# Fitting a nanobody to an ACB domain

A methionine on a loop marked this site on the target, an ACB domain-containing protein from Protostomia. With a neighbouring leucine, it offered a nonpolar surface beside helices bearing both hydrophobic and charged side chains.

Target sequence: MNTNEGMQKDIILGVNAIRTNRHEQFERAAEAVKALTKRPTDDELLELYALFKQATLGDNNTSKPGMLDLKGKVKWEAWNKKKGTSQEVAKQAYIDYVNQLIEKYK

Starting nanobody (VHH): QLQLVESGGGLVQAGGSMRLSCAASGSLIGYYVGWHRQAPGKQRELVAAIEGGETGVDDSVKGRFTISRDNTKNTVYLQMNSLKVEDTAVYYCARYDLSKILKRYWGQGTQVTVSS

Here is the predicted structure of the unmutated complex.
Amino acid sequence: MNTNEGMQKDIILGVNAIRTNRHEQFERAAEAVKALTKRPTDDELLELYALFKQATLGDNNTSKPGMLDLKGKVKWEAWNKKKGTSQEVAKQAYIDYVNQLIEKYK
Amino acid sequence: QLQLVESGGGLVQAGGSMRLSCAASGSLIGYYVGWHRQAPGKQRELVAAIEGGETGVDDSVKGRFTISRDNTKNTVYLQMNSLKVEDTAVYYCARYDLSKILKRYWGQGTQVTVSS
């Protein structure tokens, strides 16, 4: 009665638990980066931004910013380079990168 | 290592015209190139930009300033018409590498002074 159907349920619950744990780690990483006492470089902040956008919204499907919106163009391009990365992979990449930055600025 | 040199500035009467040039020791082709200006006591502001075949100017100079590029001379121009006293500033050319985060190269600037 509980062989194949119970095993399928256990696999689905295991996958959901992994995603729930990753989301919690992702949120903790976002809070931890706010608590850094030293400011990351502009390049590091841009990578954080791009991974965060890919993790939370997926692929960049927005229109390019206007010609004089230089900061917007740079941010748009950084997010656009993440296109094709799944949201779950981007969450993990964000967590890993934040941990890397926390260690760098310890 | 990339060197940018602005030229063409000077003194001009209000209502007049002036063309600034930006020459570089390395390629400007395909890069985002912007003209910025800094008036006394003000922050440097982007007033015109060119990237590929696309151009844009700030609303404060729309209809008066035009940015262009001559690829055979590796030179970017700022044509300034109907100049006003408030256009008085040091004008800077900058090349950006938008594929890398805010890697930019500045010139030393050229003074533009518009007299009434």

Nothing was measured at the bench; all structures and effects on binding were computed predictions. Residues are numbered sequentially along each chain, without an antibody numbering scheme, and every mutation was in the binder.

At the start, binder Y32 in CDR1 hydrogen-bonded to the backbone of that methionine, target M67, and lay against target M67, L70 and K73. In CDR2, A49 and E54 met target M67, while E51 formed a salt bridge with target K73. Framework L46 touched target L68. In CDR3, Y96, L98 and L102 met target L70, K73 and V74 respectively, the S99 backbone hydrogen-bonded to target K81, and I101 rested on target D43 and L46.

Each trial modified the incumbent, the best design so far.

## Trial 1: V57Y, I101N, R104A

Against the starting design, this variant was predicted to bind more strongly, and it became the incumbent. In CDR3, I101 had pressed a hydrocarbon against acidic target D43. Asparagine hydrogen-bonded to that residue and the target D42 backbone while touching target L46 and V74, plausibly a better match for a polar spot. Binder K103 gained a salt bridge to target D43, and binder L98 and L102 added contacts with target V74 and L70 respectively. Position 57 still only grazed target L68, and 104 had no lasting contact. All three mutations were carried forward, their contributions unresolved.

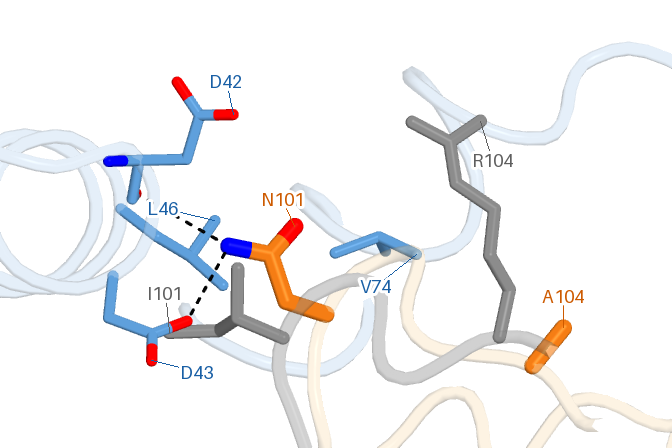
I101N and R104A with target D42, D43, L46 and V74, showing old side chains in gray, new ones in orange and target residues in blue. Each close-up shows one of several predicted models, with close polar atoms joined by dashes; the discussion ignores those that don't recur across predictions.

## Trial 2: Y32F, E54R, D58A

Predicted affinity stood far below the incumbent's. Phenylalanine preserved the ring contacts of Y32 but lacked the hydroxyl that bonded to the target M67 backbone. In CDR2, R54 brought a positive charge near target K73, and A58 remained peripheral. Binder K103 also lost its salt bridge. The missing hydrogen bond and charge repulsion were both plausible causes.

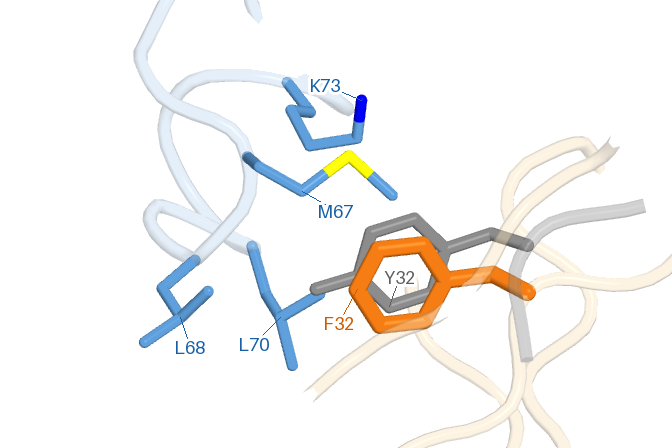
Y32F with target M67, L68, L70 and K73.

## Trial 3: Y32M, Y57R, L102W

According to the structural model, these mutations greatly decreased binding. M32 likewise kept the packing without the backbone hydrogen bond. The bulky W102 exchanged target L70 and K71 for K73 while keeping V74, and binder L98 lost its hold on target K73 and V74, perhaps through crowding. R57 stayed at the margin.

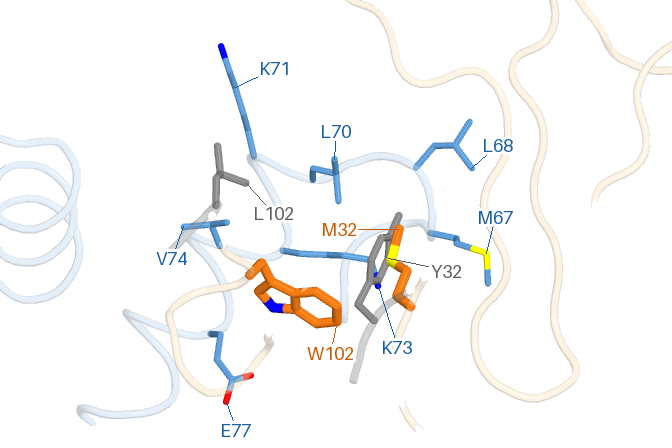
Y32M and L102W with target M67, L70, K71, K73 and V74.

## Trial 4: E51D, T55Y, D58Y

With these CDR2 mutations, binding would probably be compromised, the model indicated. D51 kept the negative charge but lost the salt bridge to target K73, presumably because aspartate is one methylene shorter than glutamate. The new tyrosines only brushed target M67 and L68, as their predecessors had.

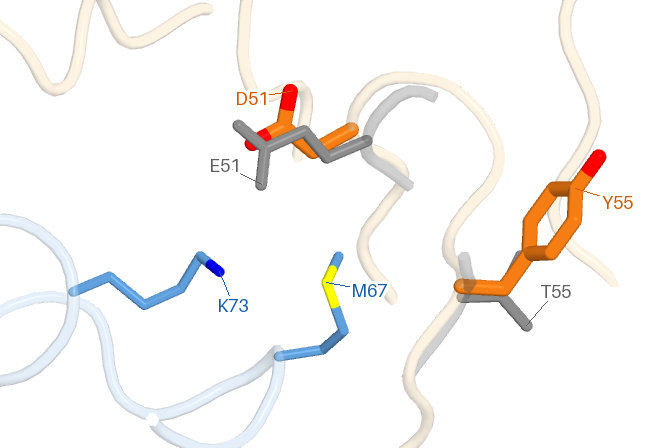
E51D and T55Y with target M67 and K73.

## Trial 5: Y96K, L98N, S99I

What these CDR3 mutations did to predicted binding was weaken it sharply. K96 still reached target L70, but polar N98 gave up leucine's contacts with target K73 and V74. I99 settled against target L70, K73 and V74 and lost the backbone hydrogen bond to target K81. Binder residues 101 to 103 also shed contacts, suggesting that the loop had shifted.

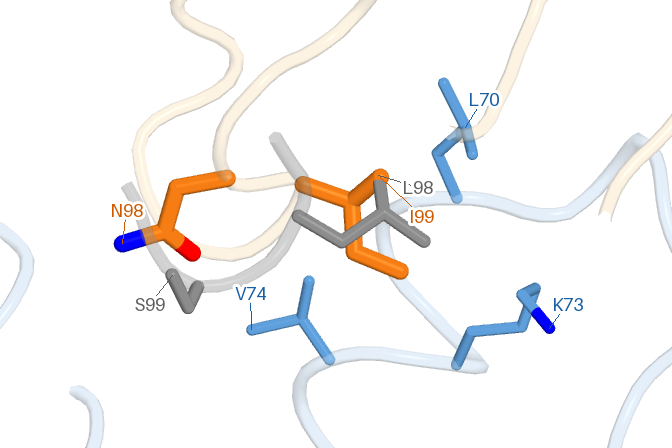
S99I and L98N with target L70, K73 and V74, the old binder overlaid on the variant's pose.

## Trial 6: T55Y, Y57L, N101M

Given these mutations, modelled binding dropped. Methionine, lacking asparagine's amide, lost the hydrogen bonds to target D42 and D43 and touched only target V74, which binder L102 no longer reached. Positions 55 and 57 remained marginal, so the CDR3 change seemed the likelier cause.

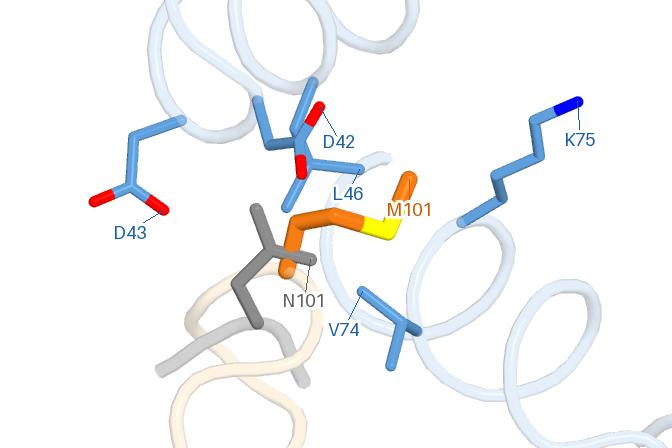
N101M with target D42, D43, L46 and V74.

## Trial 7: A49L, E51F, E54Y

Compared with the incumbent, this variant was predicted to be far weaker. The nanobody adopted another pose, with L49 against target G14, V15 and I18, F51 against target R22 and E88, and Y54 hydrogen-bonded to target Q25 and Q92. Enlarging CDR2 while removing the partner of target K73 may have spoiled the original fit.

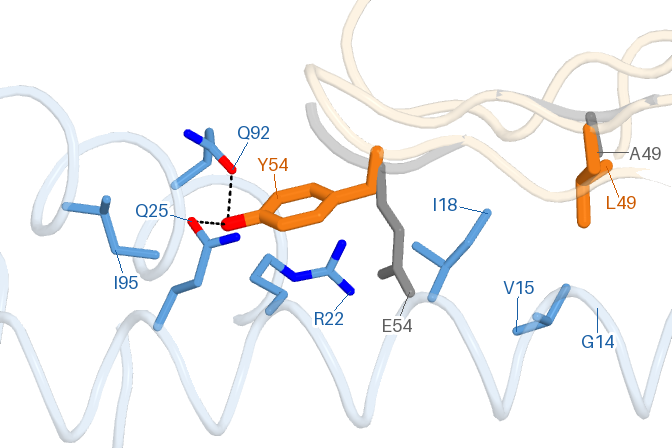
E54Y and A49L with target G14, V15, I18, Q25 and Q92, the old binder overlaid on the variant's pose.

## Trial 8: E54P, D58T, L98Y

Computed affinity fell well short of the incumbent's. No reliable pose emerged, so contacts could not explain this large loss. Proline may have constrained CDR2 where E54 had met target M67, or tyrosine may have fitted poorly where L98 had met target K73 and V74.

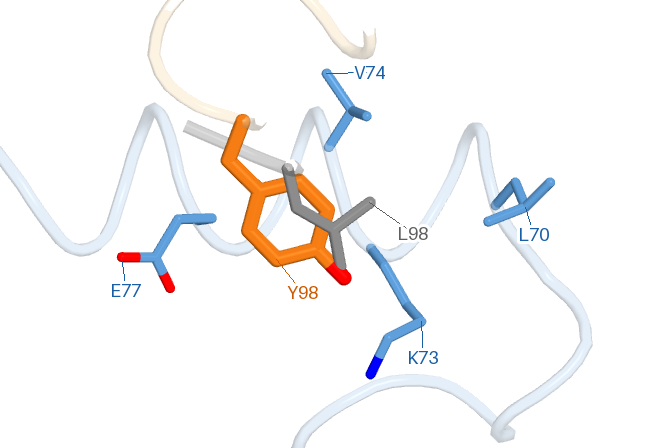
L98Y with target L70, K73, V74 and E77.

## Trial 9: G56I, Y96V, L98M

In the model, these mutations decreased binding. The nanobody relocated: I56 met target G14, A17 and I18, V96 met target I11, and M98 met target V15 and R19. Possibly valine was too small to replace tyrosine against target L70, or isoleucine suited CDR2 less well than flexible glycine.

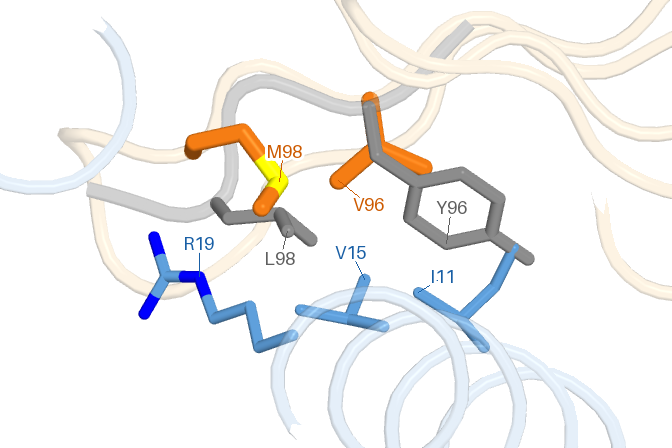
L98M and Y96V with target I11, V15 and R19, the old binder overlaid on the variant's pose.

## Trial 10: I50V, G56I, S99E

Were these mutations made, binding would be expected to suffer severely. Binder I50 and G56 had only skimmed the target's M67 loop, while S99 had bonded to target K81 through its backbone. The variant could not be placed with confidence, leaving the cause open.

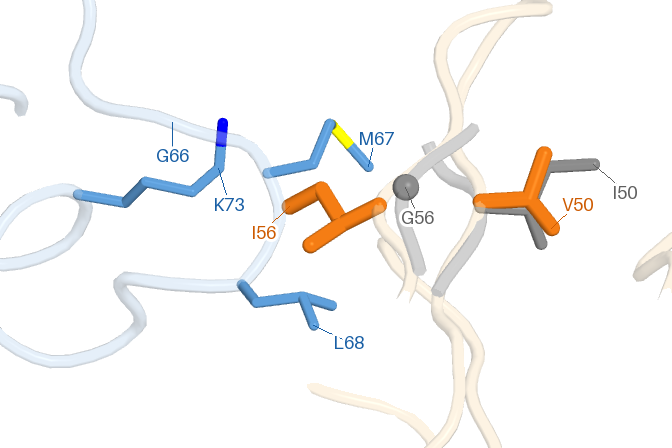
G56I and I50V with target G66, M67, L68 and K73, the variant overlaid on the incumbent's pose.

## Trial 11: G56I, Y57V, S99D

The predicted effect was to weaken binding greatly. In a changed pose, I56 lay against target G14 and I18, and neither V57 nor D99 found a steady partner. Every variant containing G56I had lost the original pose, hinting that glycine's size or flexibility mattered, although that mutation never came alone.

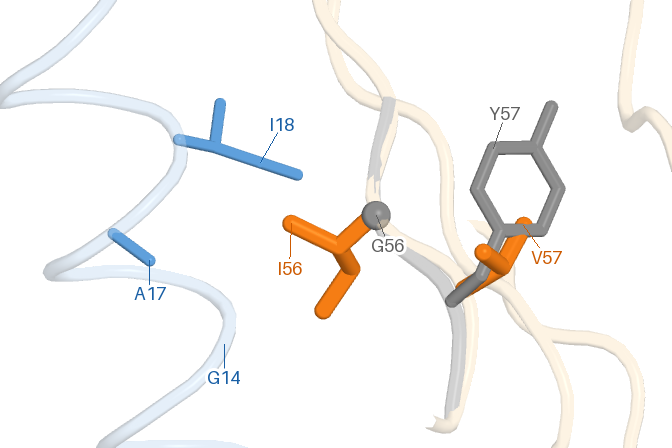
G56I and Y57V with target G14, A17 and I18, the old binder overlaid on the variant's pose.

## Trial 12: T55W, N101M, L102Y

With these mutations, computed binding declined. M101 again touched only target V74. Y102 left target L70, K71 and V74 for D42, and binder K103 lost its salt bridge. W55 hardly reached target M67 despite its size. Larger side chains appeared to fit this stretch of CDR3 poorly.

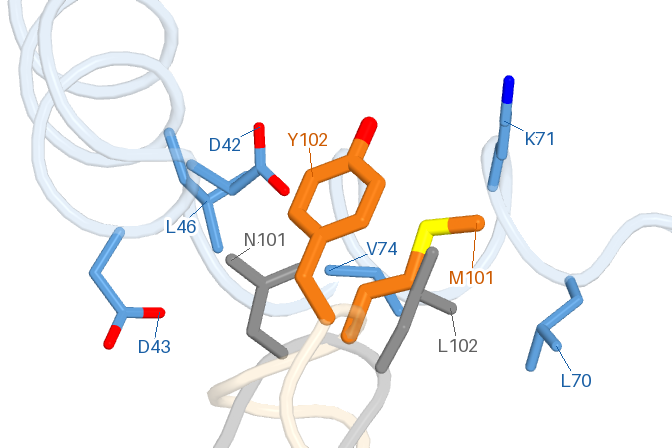
N101M and L102Y with target D42, D43, L70, K71 and V74.

## Trial 13: Y32V, L98W, S99W

Relative to the incumbent, predicted binding was much weaker. Without a trustworthy pose, only chemistry suggested why: valine lacked the ring and hydroxyl that Y32 had presented to target M67, and adjacent tryptophans might have crowded CDR3 against the target helix.

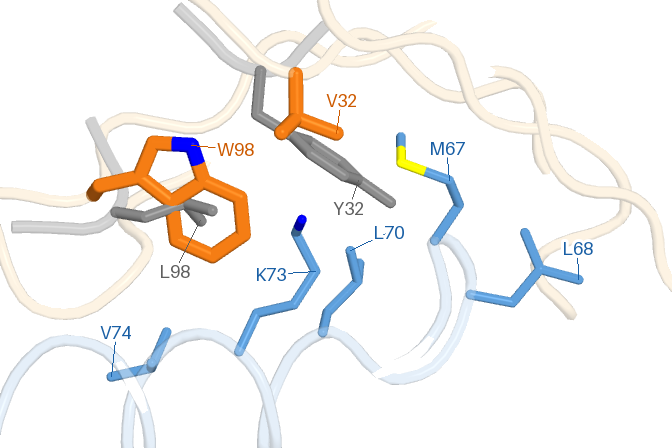
L98W and Y32V with target M67, L70, K73 and V74.

## Trial 14: A49W, E54W, Y57I

Expected affinity lay far beneath the incumbent's. All three CDR2 positions had bordered target M67 or L68. That nonpolar loop might have lacked room for two tryptophans, but the model gave no dependable arrangement in which to check.

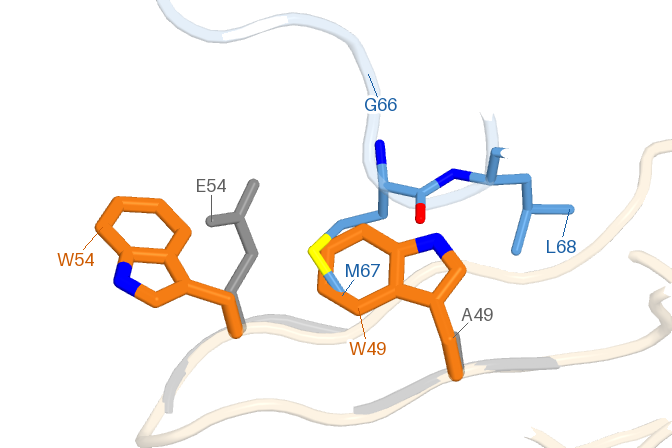
E54W and A49W with target G66, M67 and L68, the variant overlaid on the incumbent's pose.

## Trial 15: Y32W, Y57D, L98K

By the model's account, these mutations reduced binding. Tryptophan, also a hydrogen-bond donor, retained the bond to the target M67 backbone, though its ring now lay on target L68 and L70. K98 kept target V74 and traded target K73 for a salt bridge with target E77, while D57 stayed peripheral. CDR2 gained contacts with the target loop, but binder N101 lost those with target D43, L46 and V74. The gains apparently did not cover the losses.

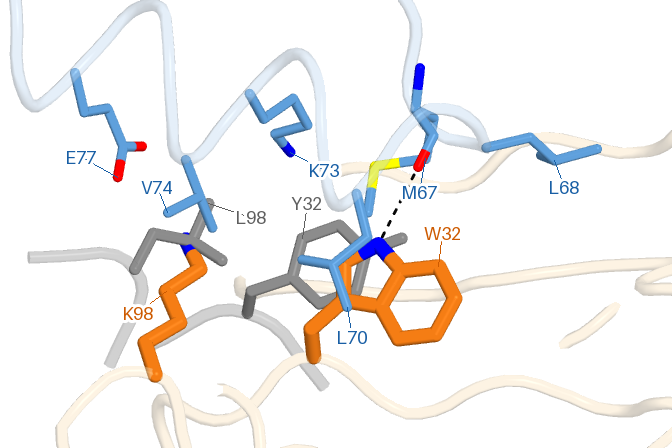
Y32W and L98K with target M67, L68, L70, V74 and E77.

## Trial 16: A49F, L98I, N101K

If made, these mutations would be predicted to compromise binding badly. Lysine at 101 could in principle have paired with target D43, but no credible pose was obtained. Its length, the branching of I98 and the bulk of F49 near the target loop all remained possible causes.

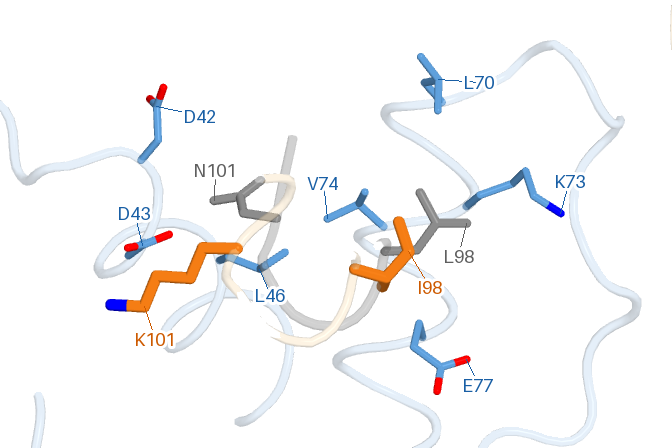
L98I and N101K with target D42, D43, K73 and V74, the variant overlaid on the incumbent's pose.

## Trial 17: Y32F, I50L, D58R

What this set did in the model was weaken binding drastically. The pose was too uncertain to interpret. Binder I50 and D58 had made only glancing contacts, so suspicion again fell on removing the Y32 hydroxyl from its bond with target M67.

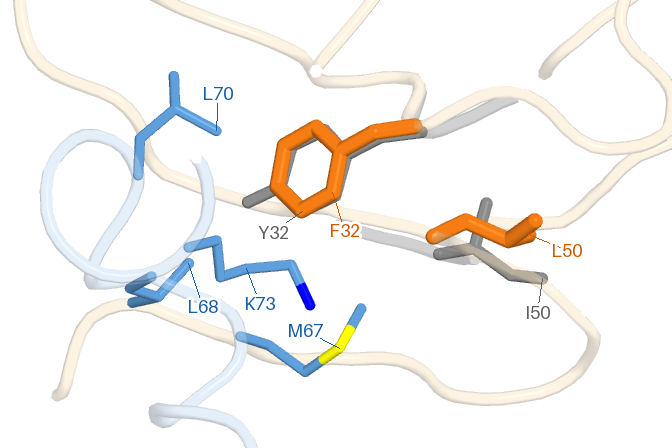
Y32F and I50L with target M67, L68, L70 and K73.

## Trial 18: I29S, N101G, L102G

Given these mutations, predicted binding rose, and the variant became the incumbent. The contacts did not readily explain it. G101 gave up the hydrogen bonds to target D42 and D43, G102 scarcely reached target V74, binder L98 lost target V74, and binder K103 lost its salt bridge. Binder E51 gained contact with target M67, while position 29 in CDR1 still had no steady partner. The glycines may have relieved strain in CDR3, though I29S could also have contributed.

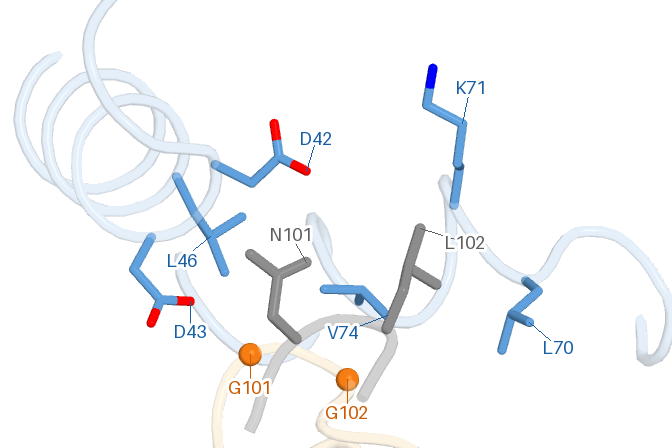
N101G and L102G with target D42, D43, L46, L70, K71 and V74.

## The resulting design

The best design came from trial 18 and carried I29S, V57Y, I101G, L102G and R104A relative to the start. It was predicted to bind far better than the starting nanobody, with moderate confidence in its interface.

Final sequence: QLQLVESGGGLVQAGGSMRLSCAASGSLSGYYVGWHRQAPGKQRELVAAIEGGETGYDDSVKGRFTISRDNTKNTVYLQMNSLKVEDTAVYYCARYDLSKGGKAYWGQGTQVTVSS

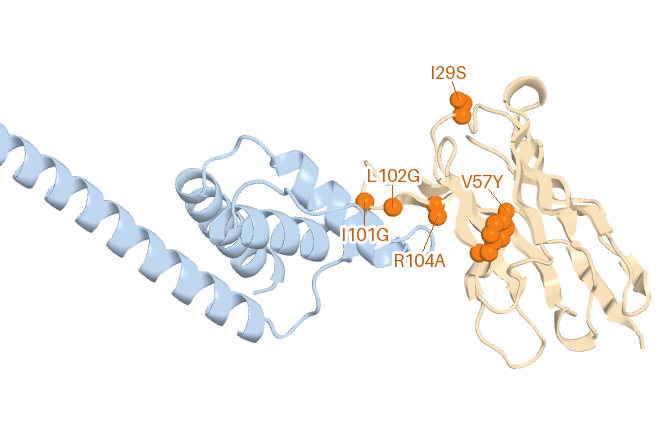
The whole final complex, with the target in pale blue, the binder in pale orange and side chains that differ from the start as orange spheres.

## What the target wanted

The predictions favored an interface centred on target M67, L70 and K73. Because mutations always came in groups, each preference remained an inference.

Binder position 32 was best served by tyrosine, which combined a ring for packing with a donor for the target M67 backbone. Position 51 favored glutamate, long enough to pair with target K73. Binder E54 and framework L46 covered target M67 and L68. In CDR3, the predictions favored aromatic Y96 on target L70, aliphatic L98 along target K73, and small S99 with its backbone bonded to target K81.

At 101, asparagine and glycine accompanied predicted gains, whereas the longer methionine and lysine accompanied losses. At 102, glycine fared best and aromatics poorly. The predictions also argued against enlarging binder A49 or G56, placing a positive charge at 54 near target K73, and adding aromatic bulk at 54 or 55. Overall, they favored preserving the contacts around the target's methionine loop and neighbouring helix while keeping binder positions 101 and 102 small.